The target, a glycosyltransferase 2-like domain-containing protein from Gammaproteobacteria: MEKYRQFKSSAVIVTYFPDADVVPRIIKMSSLVDLVYVVDNTTEIGHDFTAAVIPSNVSILLLGENKGIATALNRGADLAFKDGADFVFFFDQDSNPDQSMIDTLIAVSSGFEDSNVAVVGPAYFDTRLAKKAPFITFKNGRLCRVPAEGNQLIEADYLITSGSIISRKSWESIGPHDDSLFIDYVDIEWCLRAKSLGWRVIGVPYVVMEHTLGDEPISVFGKKLPVHSPIRHYYFFRNCISLLRRDYIPSGFKLREFCFLPIRFFVYSLFTKNKFSHIAKMSKGLLDGILSKSGPYQ

The starting design, a 71-residue minibinder: SRPWDDIEDESFRGFFAFLDALRVFRDGFLNGESVTASLDLVTEDDGVPEFDYKFTVKVGDDTYDYFFNLD

The two are predicted to dock like this:
Amino acid sequence: MEKYRQFKSSAVIVTYFPDADVVPRIIKMSSLVDLVYVVDNTTEIGHDFTAAVIPSNVSILLLGENKGIATALNRGADLAFKDGADFVFFFDQDSNPDQSMIDTLIAVSSGFEDSNVAVVGPAYFDTRLAKKAPFITFKNGRLCRVPAEGNQLIEADYLITSGSIISRKSWESIGPHDDSLFIDYVDIEWCLRAKSLGWRVIGVPYVVMEHTLGDEPISVFGKKLPVHSPIRHYYFFRNCISLLRRDYIPSGFKLREFCFLPIRFFVYSLFTKNKFSHIAKMSKGLLDGILSKSGPYQ
Amino acid sequence: SRPWDDIEDESFRGFFAFLDALRVFRDGFLNGESVTASLDLVTEDDGVPEFDYKFTVKVGDDTYDYFFNLD
């Protein structure tokens, strides 16, 4: 008997210049869900998956260029739901869930049949900081960091896409990720838009997935620092400005992001390598955000 | 509770801590003191698990630690 009340589940995996270990991870994923959709953002010709035996329940979509995370997630989700999925998981190329995580997240998501739940996601052990990340919510206009502990579900305002699960109902009602953002703030924007439409965002503290929440750390005197690349900082700053002008984004979130932008600018200017590249990209991002430019970096 | 009741304590506590760090650095520099600043990840020994970053300002022989989040 099926343990999921006959729900059809799919996983969408976004890849970008993946290493050789991606194929074993895709094969493992194909044993955990009914169908797998690999959406490859590798530039030019794309990644060559033909050197390995790929299971028959895996579909590979080669985009031929980097179209950003939002477009890749949208293409995978649209295809999965068109092919009959009831639920879609999103993963990056380094995700390594087990069957228990998949089963638990489906069970939690299916338990919300009569309520509007946009997305359900696990707790994350942040490998960069070597600690479990809290869930984020805004209460009375204030940011609250809710520890990812205990055996009760946690209401959040947004979740990281990797490891999260959405239903057909939520995808069709809320719509796709805003692909004009390209990368960064994509998950935050989608969740906050869903919340503005009356949908809930649910964290599951007793399901834990490892995740690196930034670029590769850079050691300074034997310590690791969280560092984004200069191009990621372009999108981060541009998209932050873009969200500040959207009426559905809560004012408490906007005020906090506005106040922290200068702090982020100074910290990244002072403590990153290649300071001039970071400053240039952050400055261009702010300008393009003010000018309402969107899409891929020009 | 009111939307404003705890905004300084949770949403902006790190923001104001960072502003105070900048003030301490500025005042030390303008007074001719030896000033340095560093940014580190918080460790368990710091006793502040709700924060990710430690910003340290040294003014002469004095050390000031400030804790905040960027995300």

The site centered on a largely hydrophobic helical stretch of the target, including C259, F260, I263, V267 and F271, with the basic residues K131, R145, R256 and R264 around it. The binder met this surface with its first helix, two strands and several loop residues. All structures and binding outcomes described here were computed, not measured. Each round made a mutation in the template, meaning the best binder up to that point.

Round 1 made D40E in the binder's first strand, where D40 had rested against target K223. The predicted effect on binding: essentially none. E40 kept the negative charge but had no lasting contact with the target, which suggested that touching K223 mattered little. The starting design remained the template.

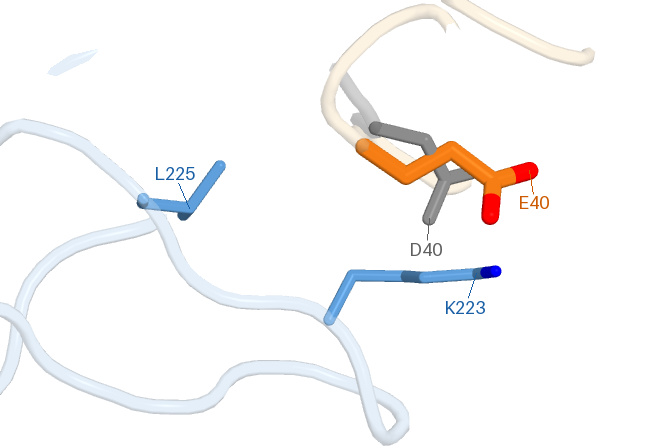
D40E is shown near target K223 and L225, with the old side chain in gray, the new one in orange and target residues in blue. Each close-up shows one of several predicted models, with close polar atoms joined by dashes; the text goes by what most predictions agree on, which may be fewer bonds.

Round 2 made F12N in the first helix, where F12 had lain against target L255, R256 and C259. Put simply, the binder was predicted to stick far less tightly, and the mutation was dropped. The variant could not be placed reliably on the target. A polar amide may have been a poor neighbor for the nonpolar L255 and C259, since burying it costs hydrogen bonds to water.

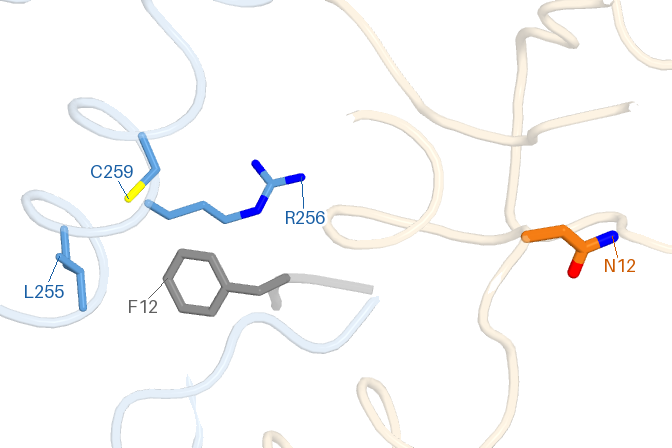
F12N is shown near target L255, R256 and C259, with the variant laid onto the template's pose.

Round 3 made D52V in a binder loop, where D52 had touched target L129 and formed a salt bridge with K131. Against the target, the D52V form was predicted to perform worse than the template and was set aside. No dependable binding arrangement emerged. Valine is nonpolar and branches close to the backbone, and either property might have suited this loop badly.

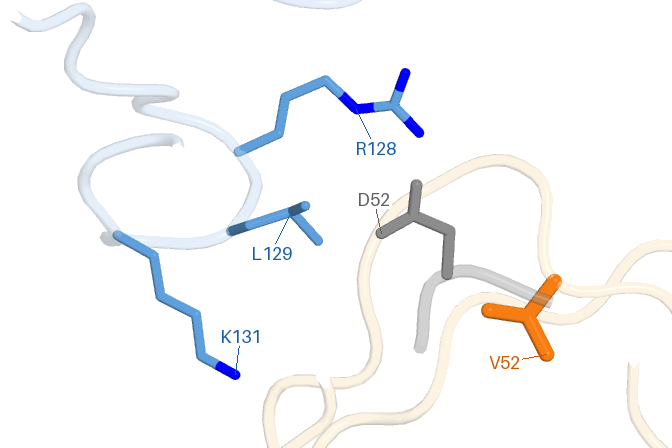
D52V is shown with target R128, L129 and K131.

Round 4 made L39Y in the first strand, where L39 had leaned on target F271. The predicted verdict: unfavorable, so L39 stayed. The new contacts were uncertain, but a long, rigid tyrosine may not have fitted the space that leucine occupied.

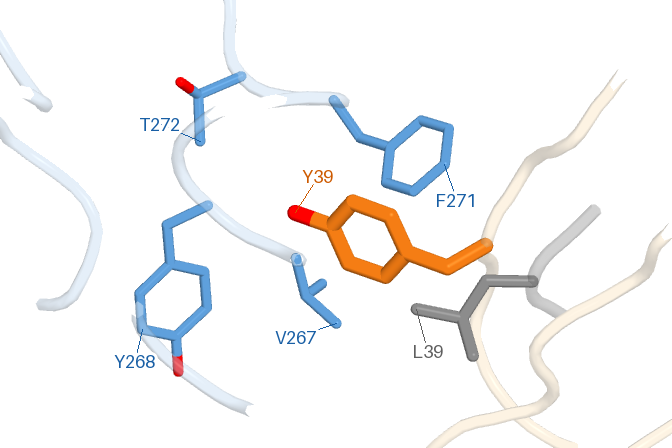
L39Y is shown with target V267, Y268, F271 and T272.

Round 5 made F18Y in the first helix, where F18 had covered target I263 and V267. In short, the binder was expected to hold on less tightly, and F18 was retained. The modelled complex was too doubtful to read. Tyrosine adds only a hydroxyl, which probably lacked a hydrogen-bond partner on this hydrocarbon surface.

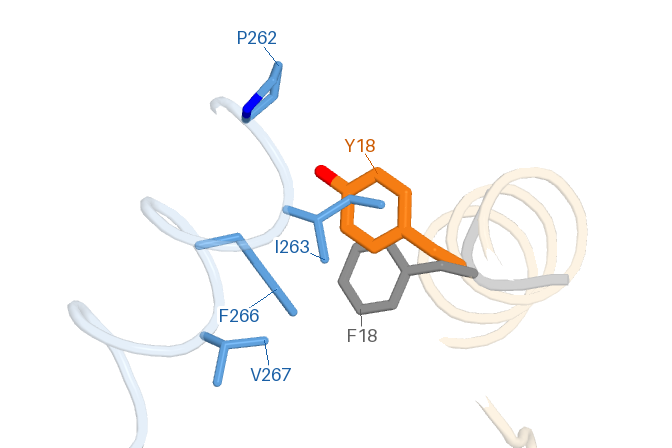
F18Y is shown with target P262, I263, F266 and V267.

Round 6 made F51W at a loop position whose backbone had hydrogen-bonded to target K131. The F51W form performed on a par with the template in the prediction and was not adopted. W51 made the same bond, as seemed reasonable for a contact that did not use the side chain.

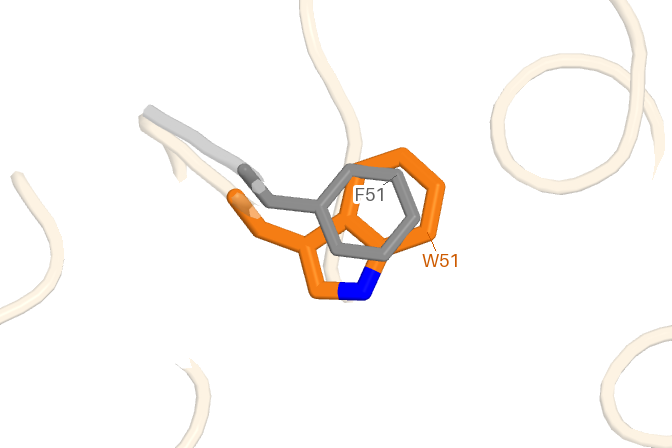
F51W is shown with no target residue close enough to be drawn.

Round 7 made I7M at a loop position that had no consistent contact with the target. The computed effect: neutral, leaving the template unchanged. M7 did not engage the target either. Elsewhere, binder E10 gained a salt bridge to target R145, with no evident benefit.

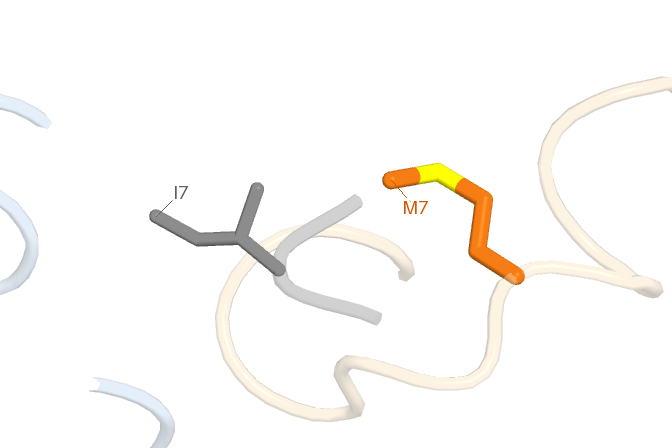
I7M is shown with the old binder laid onto the new pose and no target residue near enough to draw.

Round 8 made S11K in the first helix. S11 had hydrogen-bonded to the backbone of target L143 and, through its own backbone, to target R256. Put simply, S11K loosened the predicted grip and was discarded. No trustworthy pose was found, though a long, positive lysine could plausibly have been crowded here or repelled by target R142 and R256.

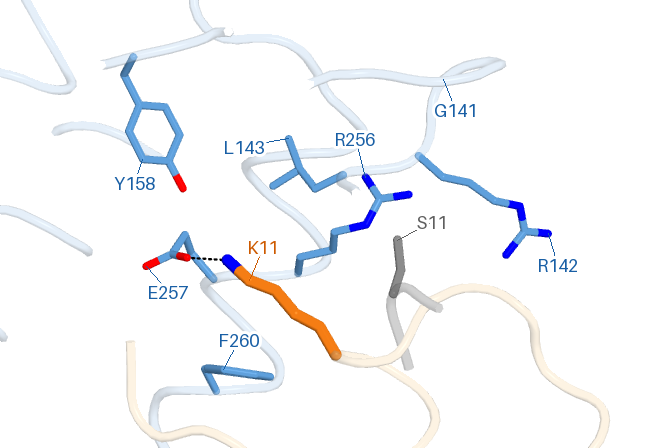
S11K is shown with nearby target residues, including R142, L143, R256 and F260.

Round 9 made F68G in the third strand, where F68 had only grazed target I263 and V267. Against the target, the F68G form fared worse than the template in the prediction, so F68 stayed. Its placement was unresolved, and so light a contact hardly explained the loss. Replacing a large ring with flexible glycine may have destabilized the binder's own sheet.

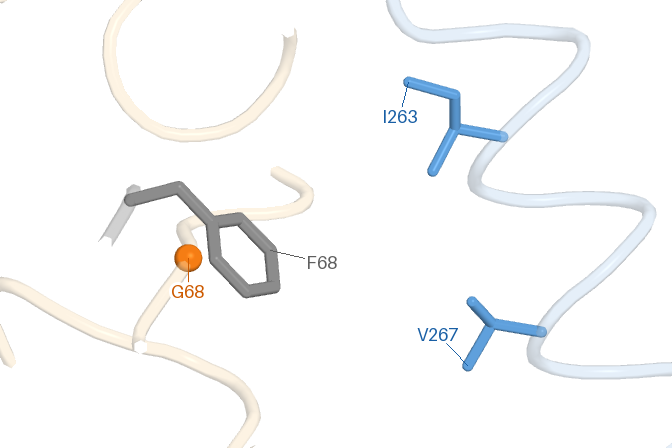
F68G is shown with target I263 and V267.

Round 10 made F18E, again replacing the helix ring that had sat on target I263 and V267. The predicted result: unfavorable, and the template stood. New contacts could not be assigned with confidence. Taken with F18Y, this suggested that the patch disfavored polar groups, whether charged or neutral.

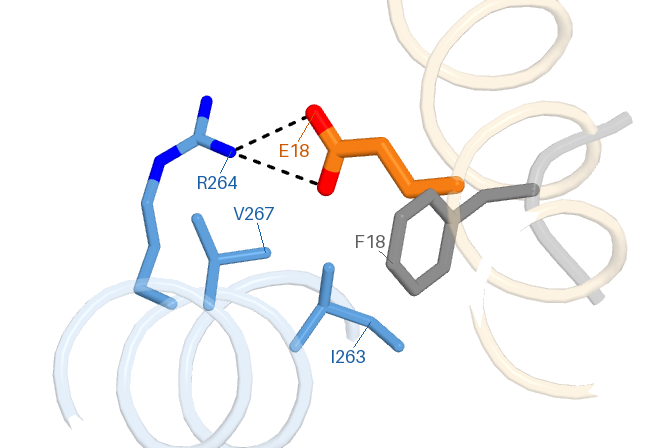
F18E is shown with target I263, R264 and V267.

Round 11 made Y53F in the second strand, where Y53 had pressed against target P226. In plain terms, the binder was predicted to stick less tightly, and Y53 was kept. The variant had no convincing pose. Because only the hydroxyl was removed, a polar interaction may have mattered, perhaps with nearby target R128, although the starting contacts showed no such bond.

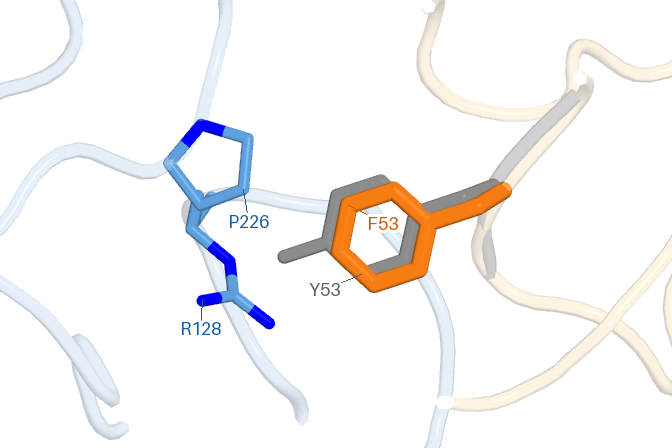
Y53F is shown near target R128 and P226, with the variant laid onto the template's pose.

Round 12 made D52N, removing the charge from the loop residue that had touched target L129 and paired with K131. The D52N form was predicted to perform about as well as the template, which stayed in place. N52 had no persistent target contact, while binder E10 gained a hydrogen bond to the backbone of target R145. The K131 salt bridge thus looked dispensable, and its loss alone was unlikely to explain D52V.

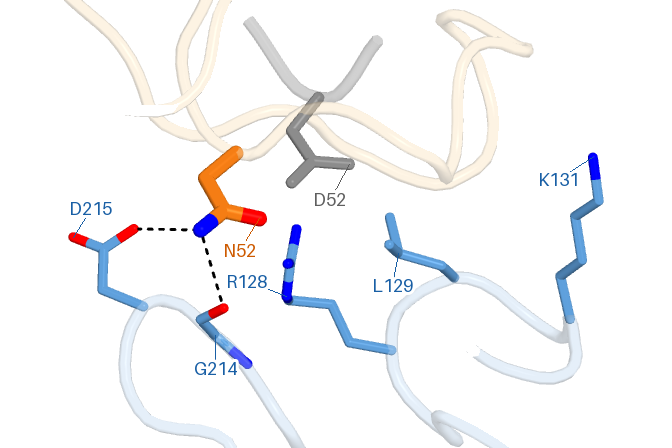
D52N is shown with target R128, L129, K131, G214 and D215.

Round 13 made D52E, lengthening the same acidic residue beside target L129 and K131. The predicted effect: no appreciable change, so D52 remained. The pose shifted, with E52 forming a salt bridge to target R128 and binder E10 forming one to target R145. Binder L41 left target L129, and binder P49 and F51 lost their backbone bonds to target K131. These gains and losses may have roughly cancelled.

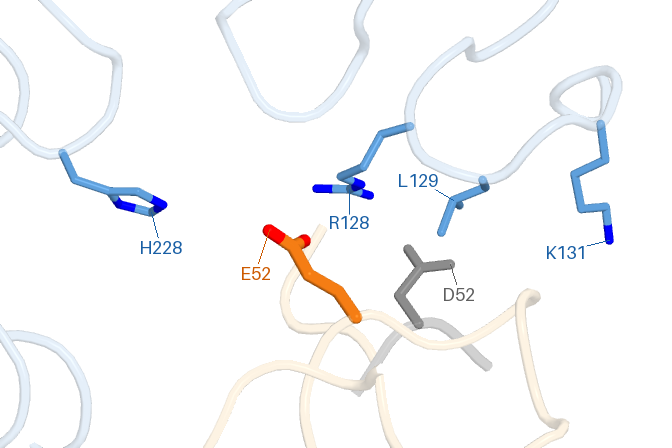
D52E is shown with target R128, L129, K131 and H228.

Round 14 made A37V in the first strand, where A37 had just brushed target F271. Put simply, A37V was predicted to make the binder stick far more tightly, and this variant became the template. V37 now sat against F271, probably filling space that alanine had left open, and valine also suits strands well. Binder E10 gained the salt bridge to target R145. Binder S11 traded its earlier bonds for a side-chain hydrogen bond to target R256 and contact with F260, while binder F12 lost contact with R256.

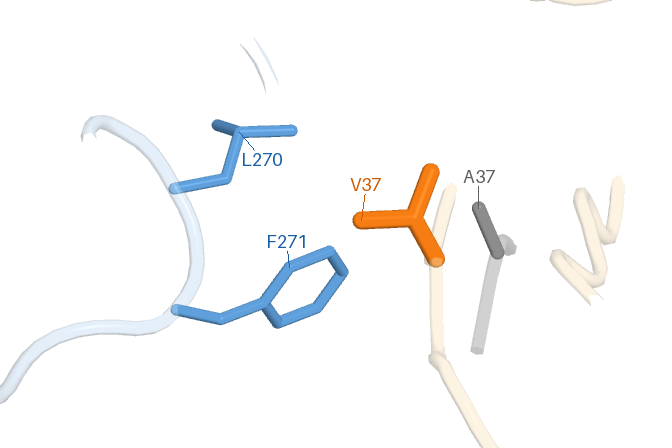
A37V is shown with target L270 and F271.

Round 15 made F12A on the A37V template, in which this helix residue had touched target L255 and C259. Against the target, the F12A form was predicted to perform better than the template, so A37V/F12A was carried forward. A12 made no stable target contact. Binder D9 and N69 gained contacts with target R142 and R145, respectively, while binder F18 lost target P262 and binder F68 lost target I263. These exchanges did not clearly explain the gain. Alanine favors helices and asparagine does not, which could account for the contrast with F12N, although the two were tested on different templates.

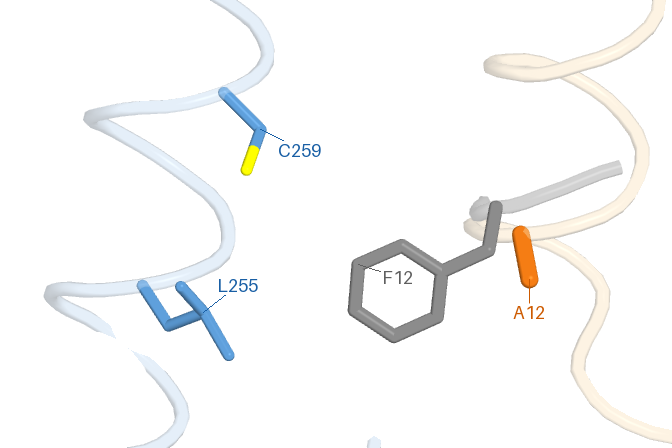
F12A is shown with target L255 and C259.

Round 16 made F25I in the first helix, where F25 had made no regular contact with the target. The predicted verdict: favorable, and the mutation joined the template. I25 only skimmed target F266. Binder F18, F55 and F68 picked up target P262, F266 and I263, respectively, while binder F15 lost target I263 and binder P49 lost its backbone bond to target K131. The smaller side chain may have acted indirectly, letting helix and sheet settle differently on the target.

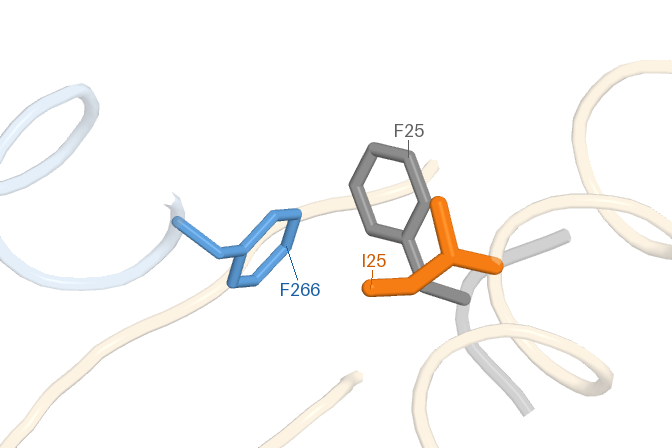
F25I is shown with target F266.

The best design overall was F12A/F25I/A37V, which had a confidently modelled interface and was predicted to bind far better than the start.

Its sequence: SRPWDDIEDESARGFFAFLDALRVIRDGFLNGESVTVSLDLVTEDDGVPEFDYKFTVKVGDDTYDYFFNLD

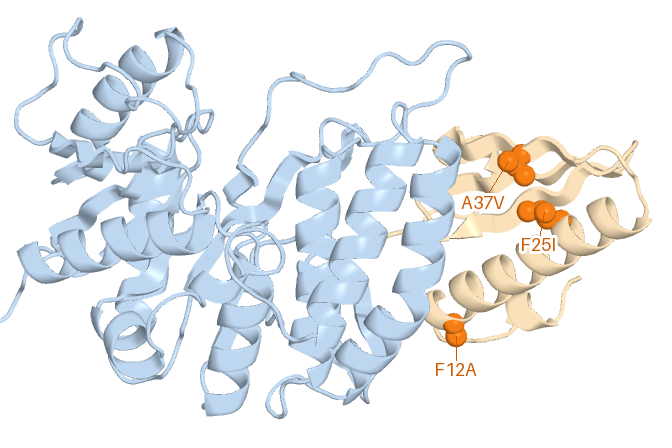
The whole final complex is shown with the target in pale blue, the binder in pale orange and the F12A/F25I/A37V side chains as orange spheres.

Above all, the predictions favored nonpolar side chains fitted to the target's helical patch. Binder V37, L39 and F55 gathered around target F271, while binder F15, F18, L22, F68 and L70 together covered target C259, P262, I263, F266, V267 and Y268. Size had to suit the position: valine was preferred to alanine at binder position 37, but alanine at 12 and isoleucine at 25 were preferred to phenylalanine.

Around that core, the favored design offered polar partners to the target's basic residues. Binder E10 paired with R145, the small S11 with R256, Y53 with R128 and D52 with K131, while the backbone of binder L70 and D71 bonded to target R264, R145 and R256. Binder position 52 accepted aspartate, asparagine or glutamate. The choices to avoid, as predicted, were asparagine at 12 most of all, then lysine at 11, tyrosine or glutamate at 18, tyrosine at 39, valine at 52, phenylalanine at 53 and glycine at 68.